Interviewer: The target is the ferredoxin component of the naphthalene 1,2-dioxygenase/salicylate 5-hydroxylase systems from Pseudomonadota.

Target sequence: MSNNWIEIINIDDIPEDDVIGVNVSGQNIALYKVDGEVFATDNLCTHGHALLSDGFLEDGEIECPLHQGRFCVKSGKAMSEPLTEDIKTYATRTEGNQVFLAMS

Starting nanobody, numbered sequentially: QVQLQESGGGLVQPGGSLRLSCAASGSTSNFYYVGWYRQTPGNQRELVATIFEDDDTGYADSLKGRFTISRENAENTVYLQMNSLKPEDTAIYYCKYTLFGVNYRYKKYWGQGTQVTVSS

Here is the predicted structure of the unmutated complex.
Amino acid sequence: MSNNWIEIINIDDIPEDDVIGVNVSGQNIALYKVDGEVFATDNLCTHGHALLSDGFLEDGEIECPLHQGRFCVKSGKAMSEPLTEDIKTYATRTEGNQVFLAMS
Amino acid sequence: QVQLQESGGGLVQPGGSLRLSCAASGSTSNFYYVGWYRQTPGNQRELVATIFEDDDTGYADSLKGRFTISRENAENTVYLQMNSLKPEDTAIYYCKYTLFGVNYRYKKYWGQGTQVTVSS
Repeated sequence: MSNNWIEIINIDDIPEDDVIGVNVSGQNIALYKVDGEVFATDNLCTHGHALLSDGFLEDGEIECPLHQGRFCVKSGKAMSEPLTEDIKTYATRTEGNQVFLAMS
Repeated sequence: QVQLQESGGGLVQPGGSLRLSCAASGSTSNFYYVGWYRQTPGNQRELVATIFEDDDTGYADSLKGRFTISRENAENTVYLQMNSLKPEDTAIYYCKYTLFGVNYRYKKYWGQGTQVTVSS
């Protein structure tokens, strides 16, 4: 049990090796599924101007669709130009088929 | 419940200009952002320009200064001004609205597309 855990989505609604965008408590969040495990970051690219949920996930890195900057979805680290800032990550956990997101 | 109508496409000579419009009907007060995409046969749609609810804008690097996205709230319309058009800009242009939806999911609405042809 966690004070800030929010049940958000069934894991089967997140496509494998892909990304979706969700709005949780007014926050724009990207959810990724990599090898059956769910990761979460802010959805707005730190370079700005586009959503990561419109981008391309490959090998655990999400590529922004507008300027092709890549982040590691597990750590939020900026992996390529033009990015200059890491992106915030959020803890997730799955109980049964339900995905929970930690807000804080 | 949102419907989008693109217009403003057509045939234009290289170096010419076109202004695309994306008129929305229905409630878009909860929109988060609008993107213009383009697509050539056999290829995926390419995001070319974005505008957010706070009027922040973004552009693909390949467009460098030639395209401008804007909106007019009173007309419920988003525009793409395209200048200095080149044959490689030939494509079907689509607008997409992203709105806050239910069950935490964003709702996405696509227009039908408008053809832009740049030909000598």

Designer: All structures and effects on binding described here come from computation rather than experiment.

Interviewer: What happens with Phe100→Ala, in the binder's CDR3?

Designer: It ranks about level with the start, which remains the running best. The ring lay against the target's Asn23, while alanine makes no lasting contact, and binder Tyr33 now touches target Ala50. The ring seems dispensable at this stage.

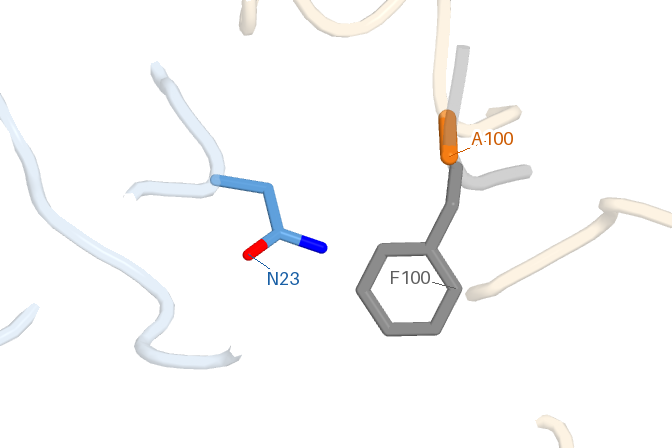
Phe100→Ala beside target Asn23, with the old side chain gray, the new one orange and target residues blue. These views use one predicted model apiece and draw its polar contacts as dashes; the text counts only contacts that most of the models share.

Interviewer: And Tyr33→Glu, in CDR1?

Designer: It ranks higher and becomes the running best. Glutamate still rests on target Leu51, but replaces a hydrogen bond to target Asp54 with a nearby like charge, normally a liability. New hydrogen bonds elsewhere may compensate: binder Tyr106 pairs backbones with target Gly21, and binder Lys108 reaches the backbone of target Ser53.

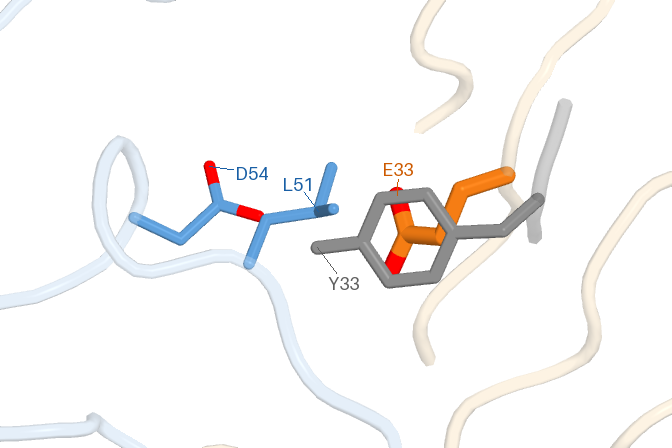
Tyr33→Glu with target Leu51 and Asp54.

Interviewer: What about Tyr104→Gly, in CDR3?

Designer: The ranking is essentially unchanged, so tyrosine stays. Glycine gives up the ring's contacts with target Ile8, Asn23 and Val24 but keeps the backbone hydrogen bond to Asn23. The main chain may be what matters here.

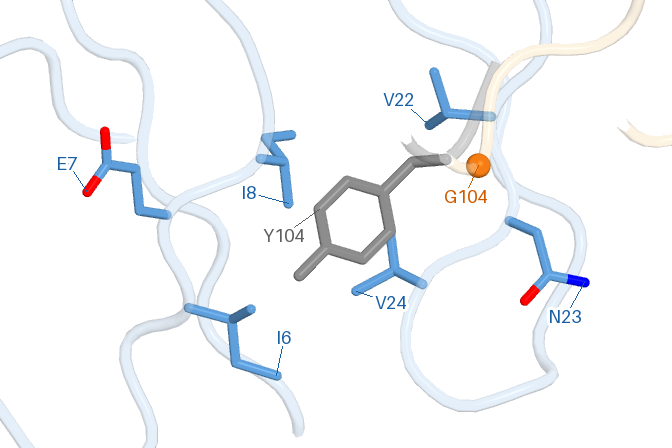
Tyr104→Gly with target Ile8, Asn23 and Val24.

Interviewer: How does Thr50→His fare, in CDR2?

Designer: It ranks far lower and is dropped. Histidine keeps threonine's hydrogen bond to the backbone of target His49 and adds contact with target Ala50. However, binder Tyr32, Phe52 and Tyr59 lose contacts with target Asn28, Leu44 and His67, respectively. The bulkier ring probably disturbs the surrounding fit.

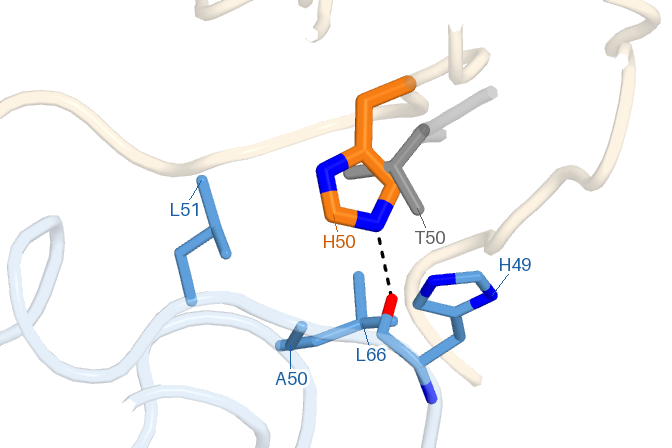
Thr50→His with target His49, Ala50, Leu51 and Leu66.

Interviewer: And Gly58→Arg, also in CDR2?

Designer: This ranks far below the running best, so glycine stays. It only grazes target His49 and Leu66, and with arginine the binder has no reliably predicted placement. There may be no room for a long side chain.

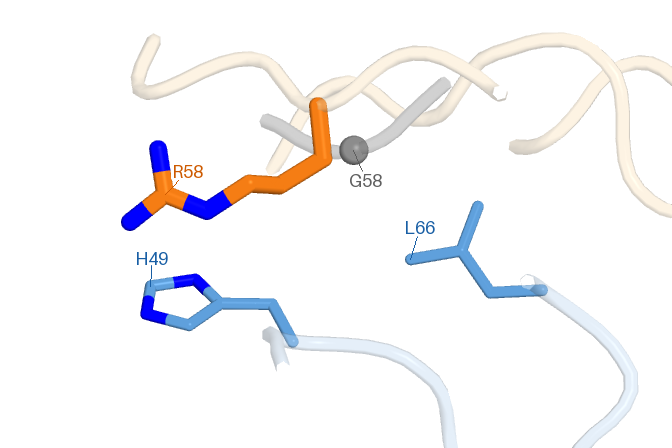
Gly58→Arg with target His49 and Leu66.

Interviewer: What does Thr50→Arg do?

Designer: It ranks much lower and is discarded. Threonine hydrogen-bonds to the backbone of target His49, whereas arginine leaves the docking uncertain. As with histidine, size is a plausible cause.

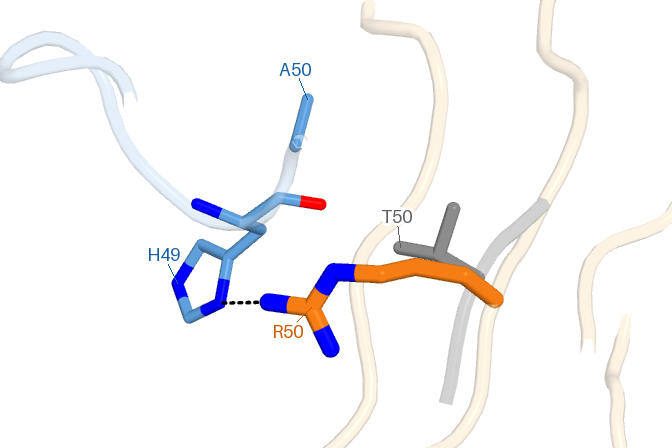
Thr50→Arg with target His49 and Ala50.

Interviewer: How about Tyr104→Leu?

Designer: It ranks about the same and is not adopted. Leucine retains the contact with target Ile8 and the backbone bond to target Asn23, but loses the packing against Asn23 and Val24. Again, the side chain appears to matter little.

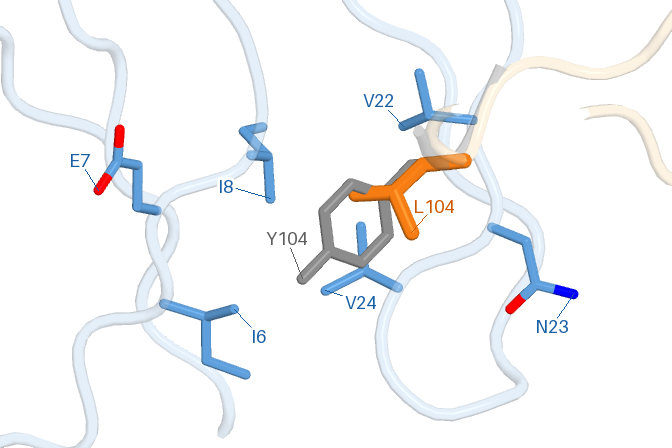
Tyr104→Leu with target Ile8, Asn23 and Val24.

Interviewer: What comes of Asp56→Ala, in CDR2?

Designer: The design ranks higher, making it the new running best. Aspartate both touched and hydrogen-bonded to target His49, while alanine only touches it. Partly burying a carboxylate costs favorable interactions with water, perhaps more than that bond repaid. Shedding a negative charge near an acidic target could also help.

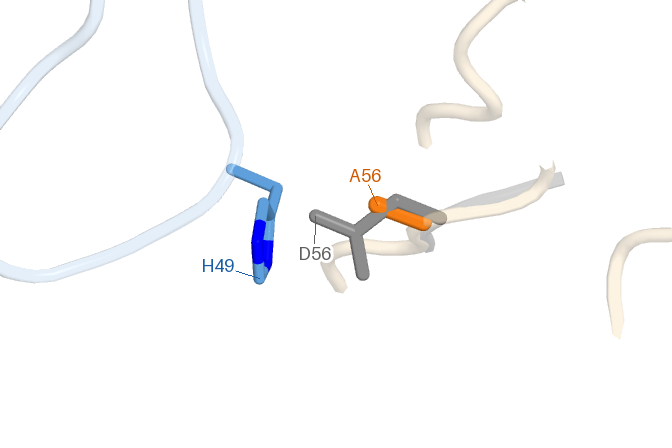
Asp56→Ala with target His49.

Interviewer: And Phe52→Ser, in the same loop?

Designer: It ranks far lower, so phenylalanine remains. The ring covers target Leu44, His49, Ala50 and Leu51, and with serine no dependable complex is predicted. A small polar group presumably cannot replace that broad, largely hydrophobic contact.

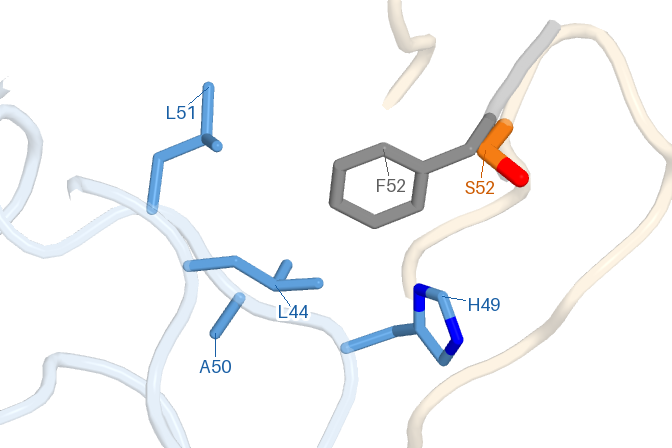
Phe52→Ser with target Leu44, His49, Ala50 and Leu51.

Interviewer: What does Thr50→His do now that the binder carries Ala56?

Designer: Once more it ranks far lower and is rejected. In place of a complex with threonine bonded to the backbone of target His49, the prediction gives no trustworthy arrangement. Trimming binder position 56 does not seem to make room for histidine.

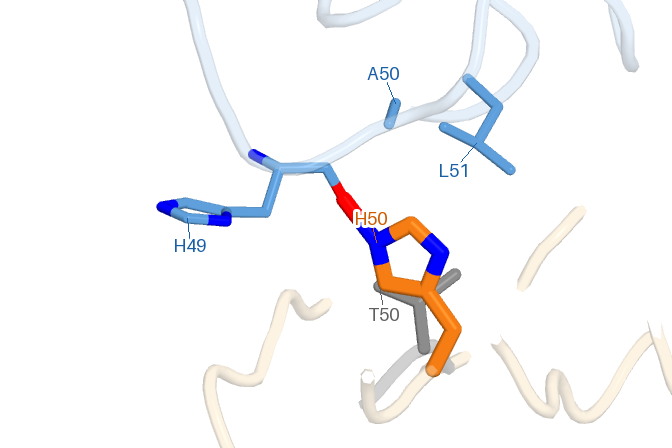
Thr50→His with target His49, Ala50 and Leu51.

Interviewer: And Thr50→Tyr?

Designer: That also ranks far lower, and threonine stays. Tyrosine keeps the bond to the target's His49 backbone and leans on His49 and Leu66. Binder Tyr37 and Leu47 gain contacts with target Asp54 and Ala50, but binder Tyr32, Phe52 and Ala56 lose theirs with target Leu51, Ala50 and His49. Each larger residue tried here suggests a tight space.

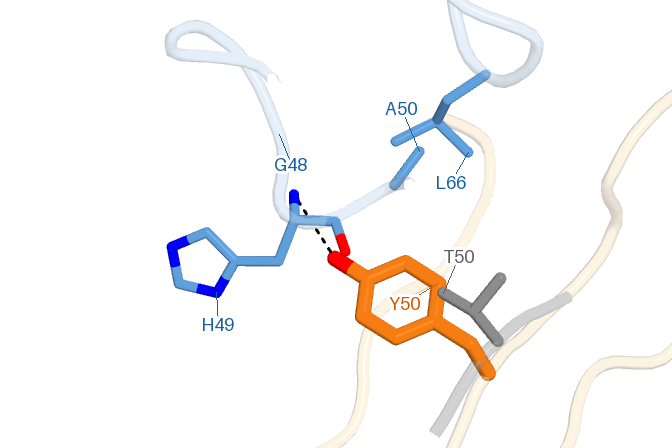
Thr50→Tyr with target His49, Ala50 and Leu66.

Interviewer: What about Tyr106→Glu, in CDR3?

Designer: It ranks far higher and takes over as the running best. Tyrosine lay along the target from Gly21 to Asn23 and hydrogen-bonded to its Asn28. Glutamate keeps the backbone pairing with Gly21, sits against target Ile20 and Gly21, and adds hydrogen bonds to the Gly21 backbone and target Ser53.

Binder Phe100 now reaches target Val22 and Asn28, both formerly touched by the tyrosine, although binder Tyr32 loses its hydrogen bond to Asn28. The gain plausibly comes from the carboxylate finding hydrogen-bond donors while Phe100 fills the vacated space.

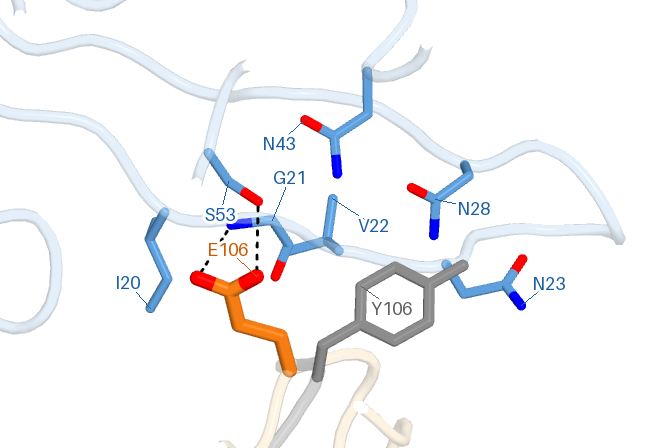
Tyr106→Glu with target Ile20, Gly21, Val22, Asn23, Asn28 and Ser53.

Interviewer: How does Lys96→Thr do, at the base of CDR3?

Designer: It ranks much lower and is not kept. Lysine forms a salt bridge with target Asp54, while threonine makes no stable target contact. Binder Phe100 also leaves target Val22 and Asn28, and binder Glu106 leaves target Ile20, suggesting that the loop shifts.

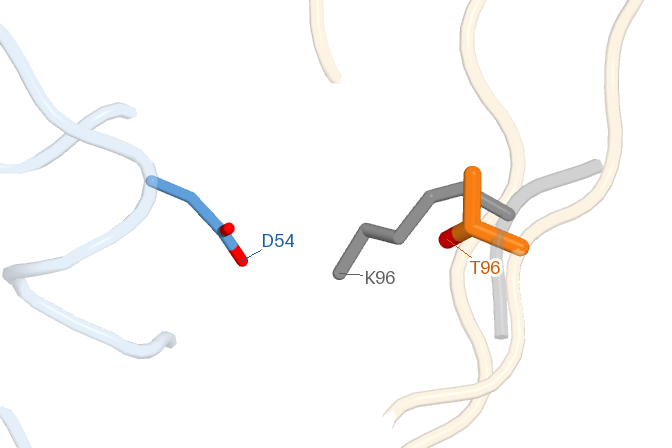
Lys96→Thr with target Asp54.

Interviewer: And Tyr104→Gly, with Glu106 in place?

Designer: The ranking again holds about steady, and tyrosine is retained. The ring's contacts disappear, as does the one between binder Glu106 and target Ile20, yet the backbone bond to target Asn23 survives.

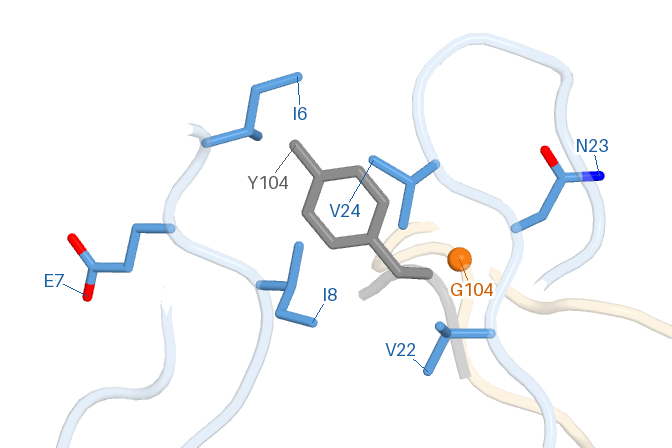
Tyr104→Gly with target Ile8, Asn23 and Val24.

Interviewer: What about Lys96→His?

Designer: It ranks on a par with the running best, which keeps lysine. Histidine only brushes target Asp54, so the salt bridge alone cannot explain threonine's result. Perhaps lysine and histidine both support the loop in a way that short, branched threonine cannot.

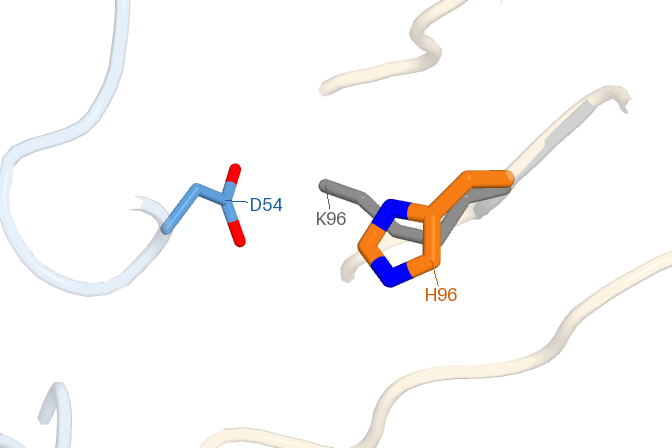
Lys96→His with target Asp54.

Interviewer: What happens with Gly58→Ser?

Designer: It ranks lower, so glycine remains. Serine turns a glancing contact into packing against target His49 and a hydrogen bond to its backbone. Those gains do not explain the drop. Given arginine's result, this spot may need glycine's small size or backbone freedom.

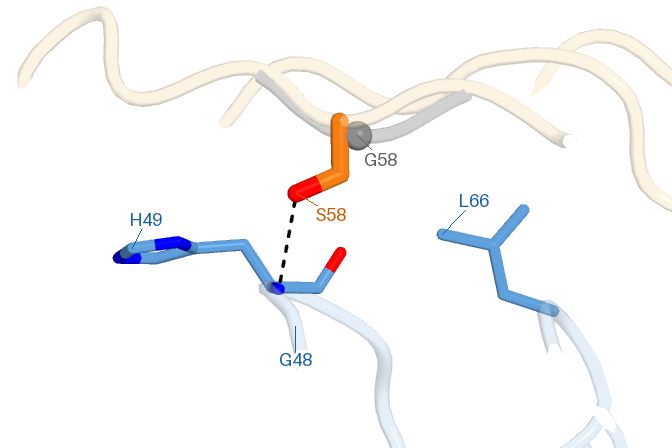
Gly58→Ser with target Gly48, His49 and Leu66.

Interviewer: And Glu33→Gln?

Designer: Glutamine ranks lower, and glutamate stays. The edit preserves contact with target Leu51 and removes the like charge beside target Asp54. Binder Tyr32 regains its hydrogen bond to target Asn28, but binder Thr50 loses its bond to the target's His49 backbone. Glutamate may help indirectly, by positioning its neighbors.

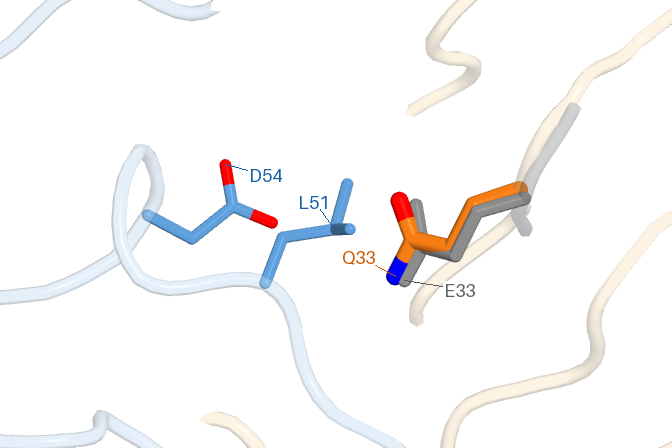
Glu33→Gln with target Leu51 and Asp54.

Interviewer: How about Tyr32→Phe, in CDR1?

Designer: It ranks about equal, leaving the running best unchanged. Either ring rests on target Asn28 and Leu51, so the hydroxyl appears unnecessary here.

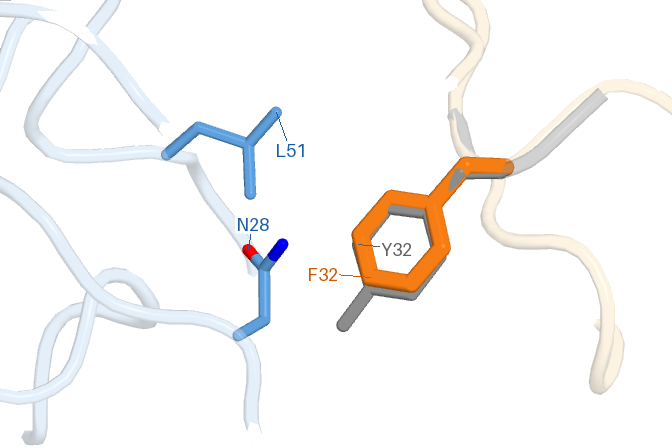
Tyr32→Phe with target Asn28 and Leu51.

Interviewer: Which design comes out best overall?

Designer: The one carrying Tyr33→Glu/Asp56→Ala/Tyr106→Glu. It ranks far higher than the start, and its interface is predicted with confidence.

Final sequence: QVQLQESGGGLVQPGGSLRLSCAASGSTSNFYEVGWYRQTPGNQRELVATIFEDDATGYADSLKGRFTISRENAENTVYLQMNSLKPEDTAIYYCKYTLFGVNYREKKYWGQGTQVTVSS

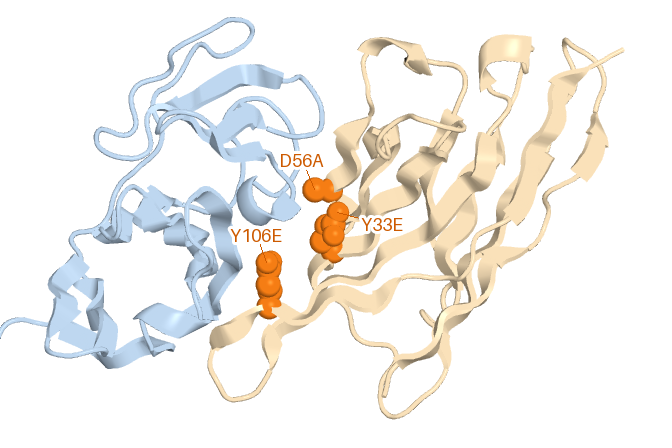
The whole final complex, with the target pale blue, the binder pale orange and side chains that differ from the start as orange spheres.

Interviewer: What does this target want from a binder?

Designer: Around the target's His49, the predictions favor a close fit from CDR2: aromatic Phe52 spanning target Leu44 and His49 through Leu51, compact Thr50 bonding to the backbone, alanine over aspartate at 56, and glycine at 58. In CDR1, they favor glutamate at 33 despite the nearby target Asp54, and accept either ring tried at 32.

In CDR3, they favor Glu106 hydrogen-bonding to target Gly21 and Ser53, and lysine or histidine at 96. Position 104 tolerates very different side chains while keeping its backbone bond to target Asn23. Binder Phe100 looked dispensable early on, but was not retested after its contacts widened.

The changes to avoid are bulk at binder position 50, a side chain at 58, loss of the ring at 52, and threonine at 96. An added contact or a removed like charge is no guarantee of better predicted binding, especially when neighboring contacts give way.